# Side-chain preferences at a nanobody interface with EutQ

The target is an ethanolamine utilization protein of the EutQ family, from Pseudomonadota.

Target sequence: MSSKPFQYKKQAIKDSQPSMNVAGVPAWLGDTFISADADKRICAGFFRLEKGNALNYSYDYEEMKIVVEGTFIISDDTGQKVTATVGDVLYFPSGSNIKFETPDHAIGFFCGQRVPL

Starting nanobody sequence: EVQLVESGGGLVQPGGSLTLSCAASGSISGLSLMAWYRQAPGKKRELVAGIKRDGRLFYMDSVKGRFTISRDNAKNSVYLQMNSLRAEDTAVYYCAAYTKRVGGGGDEYWGQGTLVTVSS

The predicted pose of the binder on its target:
């Protein structure tokens, strides 16, 4: 019966994100919005990586990401490697093992089917 | 394994208050998030509020200003203080916990639920 208002966060790309706390890896990630539905769950926000050690990440959930600033160098354990720039979209299926690098810095906006991180 | 035990549900009149408690035990060193969900009859289970290990909080819009989540690290417990209760808050409330694995992903645990009824 009742409708729900949409939610808005102006310039959320500028928010500080917490460290991912991966030793030696300059990576930050935080959820901007978290859906309420326990079954059709999505969490979305920003991921920042700076030049340094690569981030290795194993997905046990589905996630889409769009590059919104800078350049990612992204590879997986099947041998694929891409250089992704602003506007490029990536799909990380459950079961994938991904390496994230950047020549300088990069920011991605993600939407993942998971609990809040 | 993590075990979660909820308590504090009951019958309350509109405008009233209740405090829900969730005690966590077992392999709790990896907990990154504890949260409350609720499920009204015939409805899907939905997130109400959560608290991360670093202290960050989140709430669904309809409970902001009325509900407060808090944590007691010494007791490995989280609490949901529910004020200004309304009939639409009637539901079974579930405690959930999430462990984060290094490198991504994690495991999700649920309690048995505690019933909150808001009725005249």

Numbering is sequential along each chain and follows no antibody scheme. The modelled site includes the target's hydrophobic tail (V115, P116 and L117), which meets all three complementarity-determining regions (CDRs) of the binder. The target segment from I34 to R41 mainly faces the framework, while the stretch from N56 to Y61 faces CDR3.

All structures and outcomes here come from computational prediction, not from an assay. Each trial modifies the best design so far, called the reference, and is judged against it. Residues belong to the binder unless assigned to the target.

## CDR1 and CDR3 along the target's tail and strand

The binder with L33I/G106A is predicted to match the reference, so neither edit is kept. In CDR1, isoleucine preserves the contact with target P116 and also reaches L117. In CDR3, position 106 gives up a backbone hydrogen bond to target D60 and only grazes the tail. These changes may offset each other.

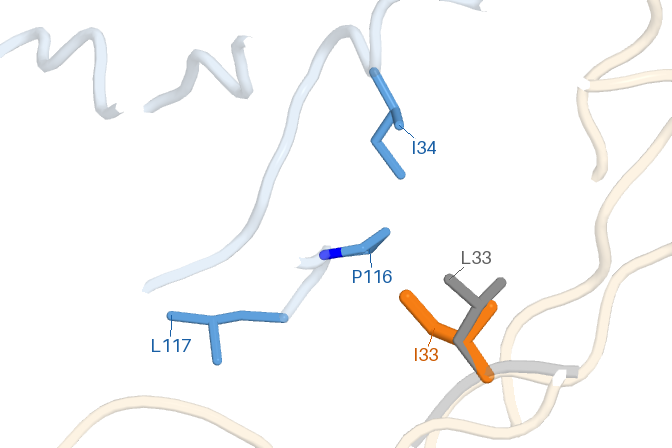
L33I near target I34, P116 and L117, with the old side chain gray, the new one orange and target residues blue. Throughout, dashed lines are the polar contacts of just the one model drawn; the discussion ignores those that don't recur across predictions.

S32N, in CDR1, is predicted to enhance affinity and enters the reference. Neither serine nor asparagine makes a persistent target contact, and R101 loses its salt bridge to target D60, so the contacts do not explain the gain.

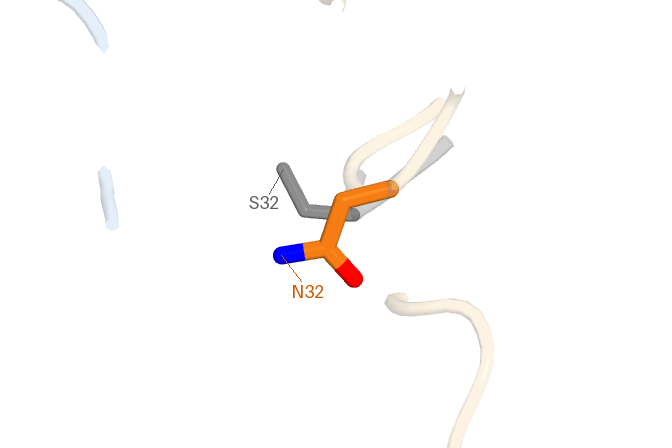
S32N, with no target residue near enough to draw.

For the binder carrying G103A, modelled association is disfavored relative to the reference. The CDR3 glycine makes a backbone hydrogen bond with target S58, whereas alanine only brushes target Y57 and S58. Glycine's flexibility may help the loop meet this strand, and it is retained.

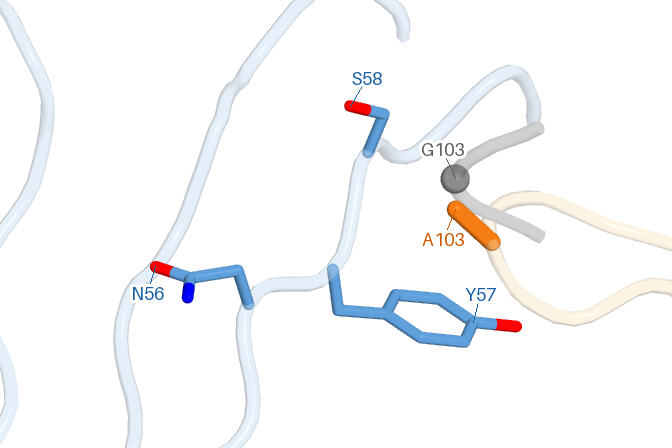
G103A beside target N56, Y57 and S58.

After Y98F, the binder is expected to hold the target about as tightly as the reference, which stands. Without its hydroxyl, this CDR3 ring contacts target R41 and P116 as well as V115. The pose shifts, however, and L33 and F58 leave target P116, suggesting that packing is merely redistributed.

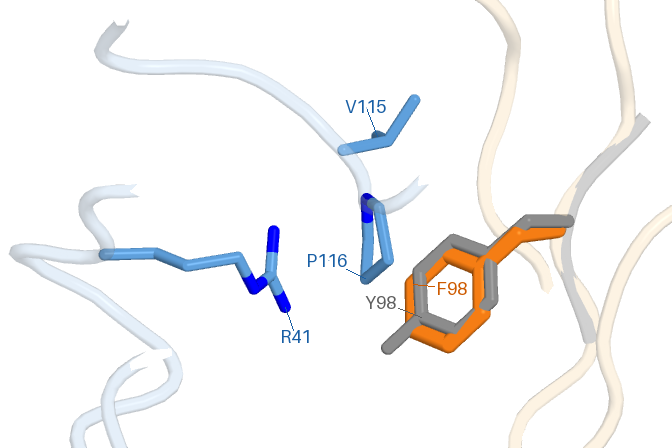
Y98F with target R41, V115 and P116.

The computed effect of L33V/G103L on binding is neutral, and the pair is set aside. Valine still rests against target P116, but L103 loses the bond to target S58 and only skims N56. New hydrogen bonds from K52 and R56 to the target backbone, or the valine itself, may compensate for losing the glycine.

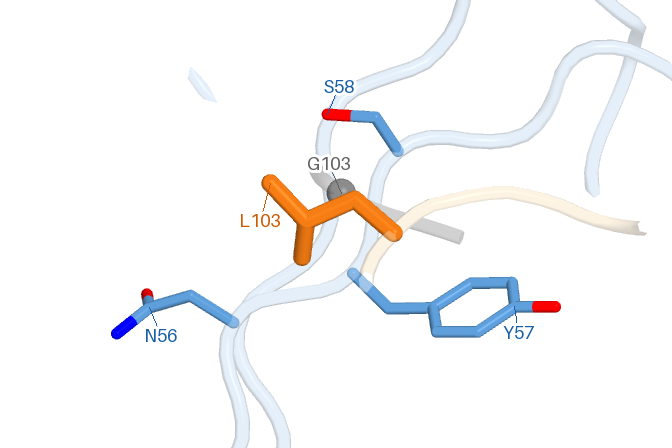
G103L beside target N56, Y57 and S58.

Introducing G105K leaves predicted binding steady and the reference unchanged. Where the CDR3 glycine lightly touches target S58 and D60, lysine hydrogen-bonds to target D60 and lies against R114. There is evidently room for a long side chain, but its contacts bring no net benefit.

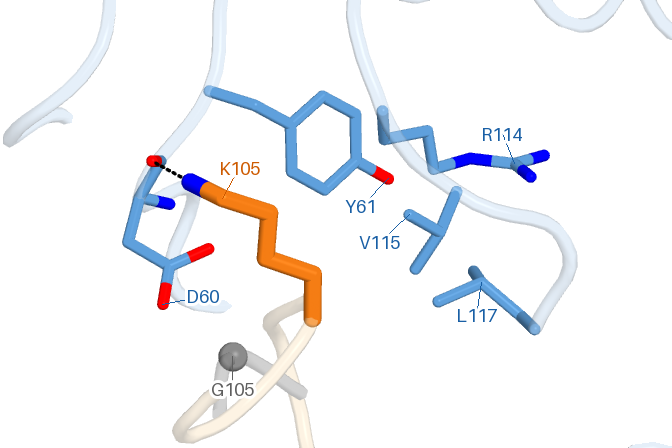
G105K among target D60, Y61, R114, V115 and L117.

## CDR2 and the glycine-rich stretch of CDR3

The binder with F58Y/G105A is predicted to underperform the reference and is dropped. In CDR2, F58 spans target I34 and P116. Tyrosine keeps the former contact, loses the latter and hydrogen-bonds to the backbone of target D31, while the A105 backbone bonds to target D60. Since position 105 tolerates lysine, the added hydroxyl at 58 is the likelier cause, although neither edit is isolated.

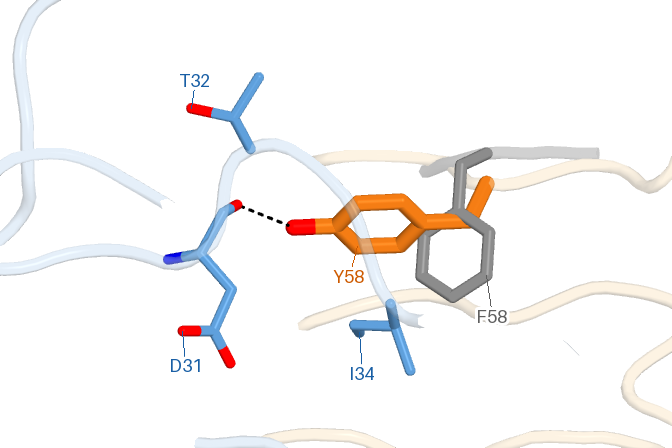
F58Y near target D31, T32 and I34.

G105L is computed to be affinity-neutral and is not retained. Leucine replaces glycine's glancing contacts with a backbone hydrogen bond to target D60 and packing against target R114 and V115. Charged and hydrophobic side chains thus fare alike here, which suggests that little depends on this side chain.

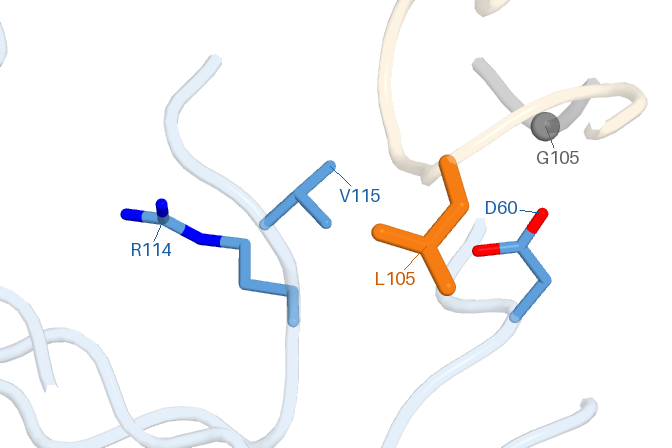
G105L beside target D60, R114 and V115.

With F58H/G106V, predicted association is strongly disfavored, and the reference stands. The variant cannot be placed reliably on the target, so its contacts are unknown. The more polar histidine may suit target I34 and P116 poorly, and branched valine may constrain the loop near target D60, but their contributions cannot be separated.

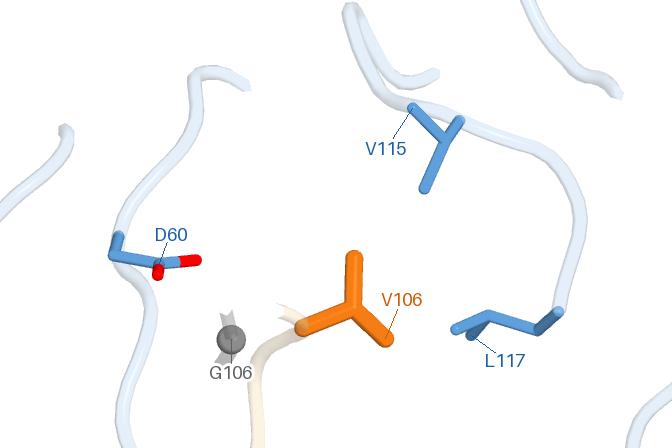
G106V with target D60, V115 and L117.

After R56G, the modelled binder holds the target more loosely than the reference does, so arginine stays. Removing this CDR2 side chain ends its contact with target P18. The pose also shifts, and framework R45 loses its backbone bond and packing with target A38. R56 may therefore help to orient the whole binder.

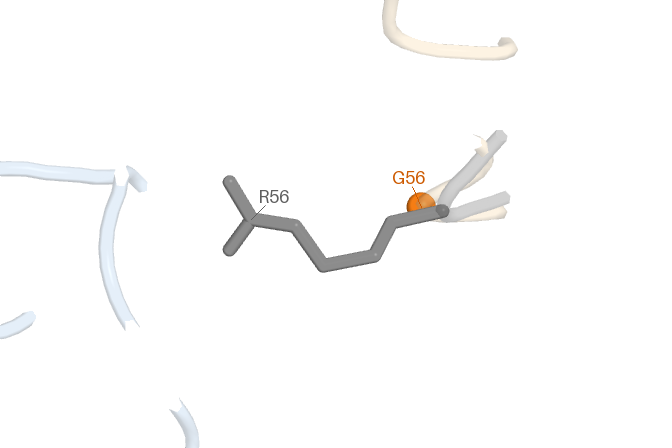
R56G, with no target residue within drawing range.

The predicted effect of K52Y on binding is an improvement, and this CDR2 edit joins S32N in the reference. Like lysine, tyrosine lies against target L117 and hydrogen-bonds to its backbone. Elsewhere, Y98 gains contact with target P116 as F58 loses it, E108 reaches target V115, and R101 regains its bridge to target D60. An uncharged side chain plausibly suits the hydrophobic tail better.

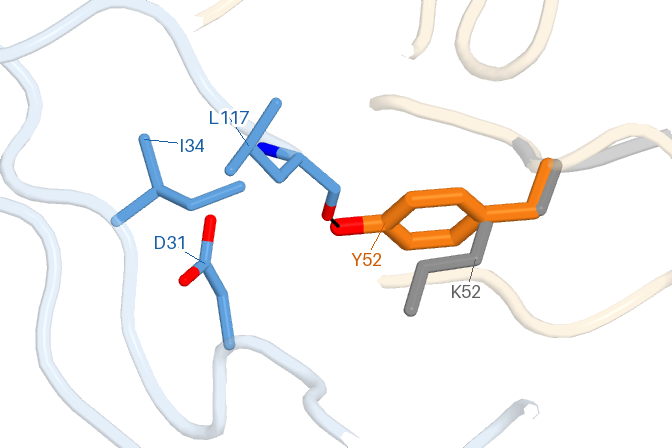
K52Y near target D31, I34 and L117.

## The CDRs around target L117

Introducing V102Y/D107L into CDR3 gives looser predicted binding, and both edits are discarded. Position 102 trades target V22 for M20, L29 and L117, while position 107 loses its faint contact with target V115. The contacts offer no clear explanation, though replacing a charge with an unpartnered leucine could be costly.

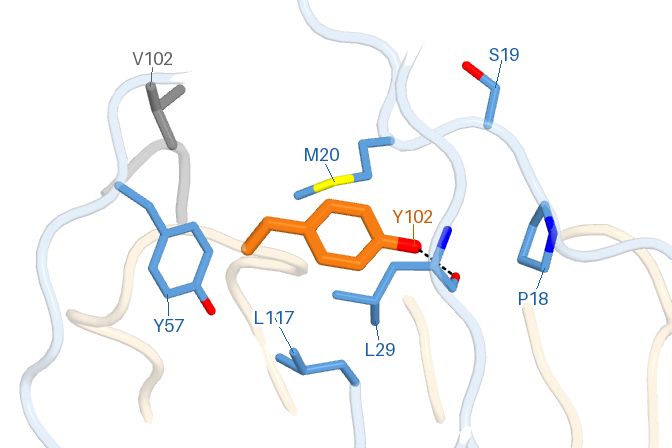
V102Y among target P18, S19, M20, L29, Y57 and L117.

The binder with Y52M is expected to match the reference, which keeps tyrosine. Methionine lies against target P116 and L117 without tyrosine's hydrogen bond, and R56 now bonds to the backbone of target L117. An aromatic ring thus appears dispensable at 52, consistent with a preference for uncharged bulk.

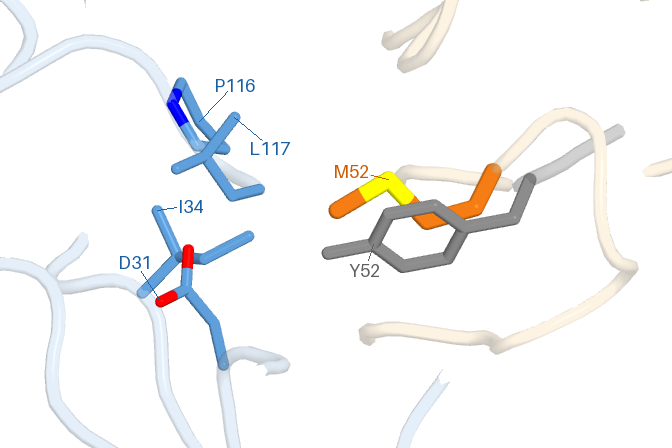
Y52M with target D31, I34, P116 and L117.

N32T is affinity-neutral in the prediction, so asparagine remains. Threonine loses asparagine's marginal contact with target L117, and Y52 also stops packing there. Whatever advantage asparagine has over serine does not seem to require its amide.

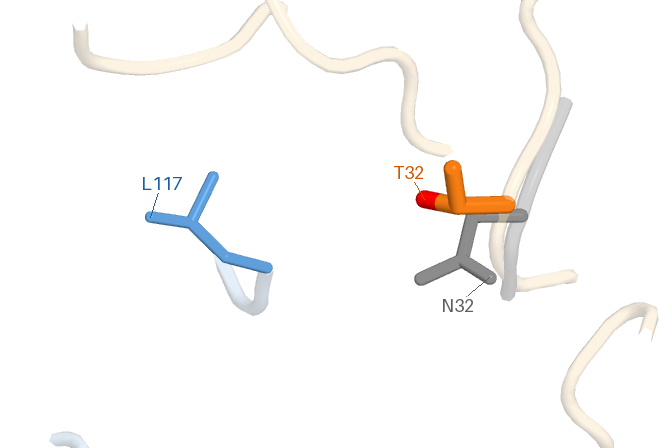
N32T near target L117.

For the binder carrying L33V/Y98V, computed association is favored, and this design becomes the reference. V33 contacts target L117 in addition to P116. V98 keeps target V115 and gains L117, giving up tyrosine's contact with target P116 and its hydrogen bond to R41. F58 returns to target P116, and N32 replaces Y52 in bonding to the backbone of target L117. The smaller side chains may let the tail settle between the loops, but the credit belongs to the pair.

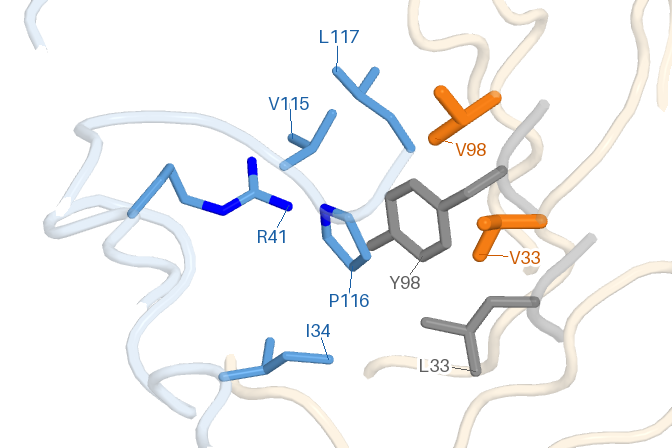
L33V/Y98V with target I34, R41, V115, P116 and L117.

After K100R/G106S in CDR3, the binder is predicted to hold on more loosely, and the pair is not adopted. Arginine, like lysine, only skims target M20 and L117, while S106 gains a backbone bond to target D60. However, V98 leaves target L117, G105 loses its bond to target Y57, and framework K44 exchanges a salt bridge with target D39 for proximity to the like-charged K40. Either edit could drive this rearrangement.

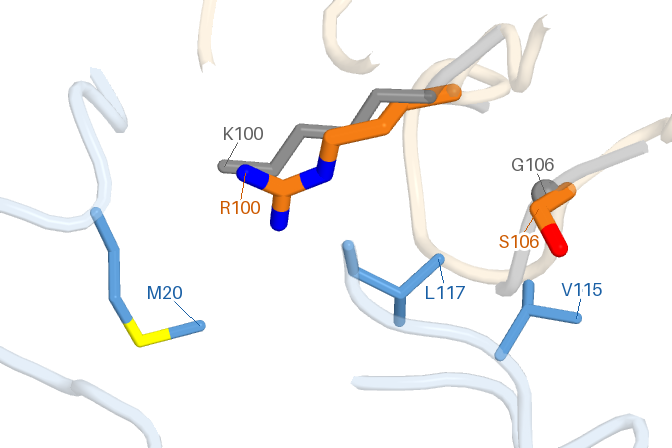
K100R/G106S with target M20, V115 and L117.

The modelled effect of V33I on binding is a reduction, so valine is kept. Isoleucine touches the same target residues, P116 and L117, but F58 loses target P116 and the bond to the backbone of target L117 passes from N32 back to Y52. K44 again leaves target D39 and approaches K40. With V98 present, an extra methylene at 33 may be enough to disturb the fit.

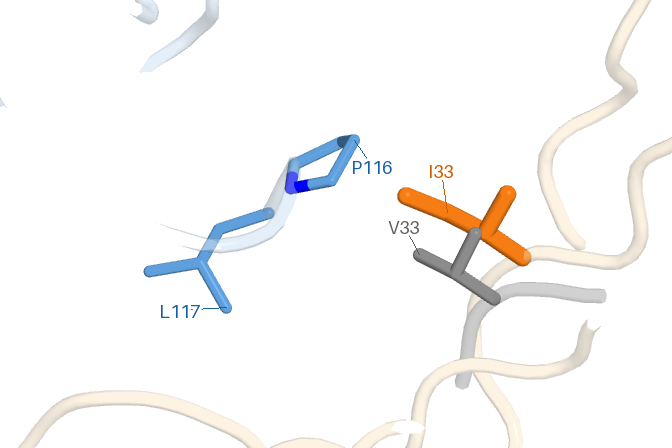
V33I against target P116 and L117.

## The interface as a whole

The best design in the series carries S32N/L33V/K52Y/Y98V and is predicted to bind far better than the start, with a confidently modelled interface.

Final sequence: EVQLVESGGGLVQPGGSLTLSCAASGSISGLNVMAWYRQAPGKKRELVAGIYRDGRLFYMDSVKGRFTISRDNAKNSVYLQMNSLRAEDTAVYYCAAVTKRVGGGGDEYWGQGTLVTVSS

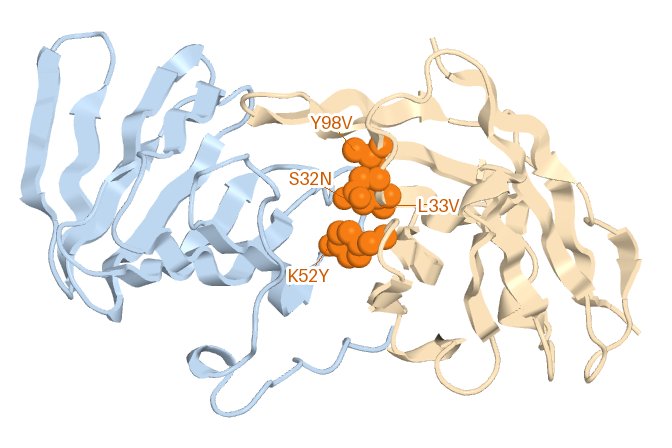
The whole final complex, with the target pale blue, the binder pale orange and side chains that differ from the start as orange spheres.

Around the target's tail, the predictions favor paired valines at 33 and 98, a large uncharged residue such as tyrosine or methionine at 52, and asparagine or threonine at 32. They also favor keeping F58 across target I34 and P116, R56 against target P18, and G103 beside target S58. Position 105 accepts lysine or leucine without benefit.

The remaining support comes from positions not varied here. The backbones of R45 and L47 bond to target A38 and A36, and Y37 hydrogen-bonds to target R41. K44, R101 and E108 supply charges complementary to target D39, D60 and R41.

The predictions argue against alanine at 103, glycine at 56, and isoleucine at 33 alongside V98. They also disfavor F58Y/G105A, V102Y/D107L, K100R/G106S and especially F58H/G106V, each judged only as a pair. Overall, they favor a compact hydrophobic fit around the target's tail that leaves the surrounding backbone hydrogen bonds and salt bridges in place.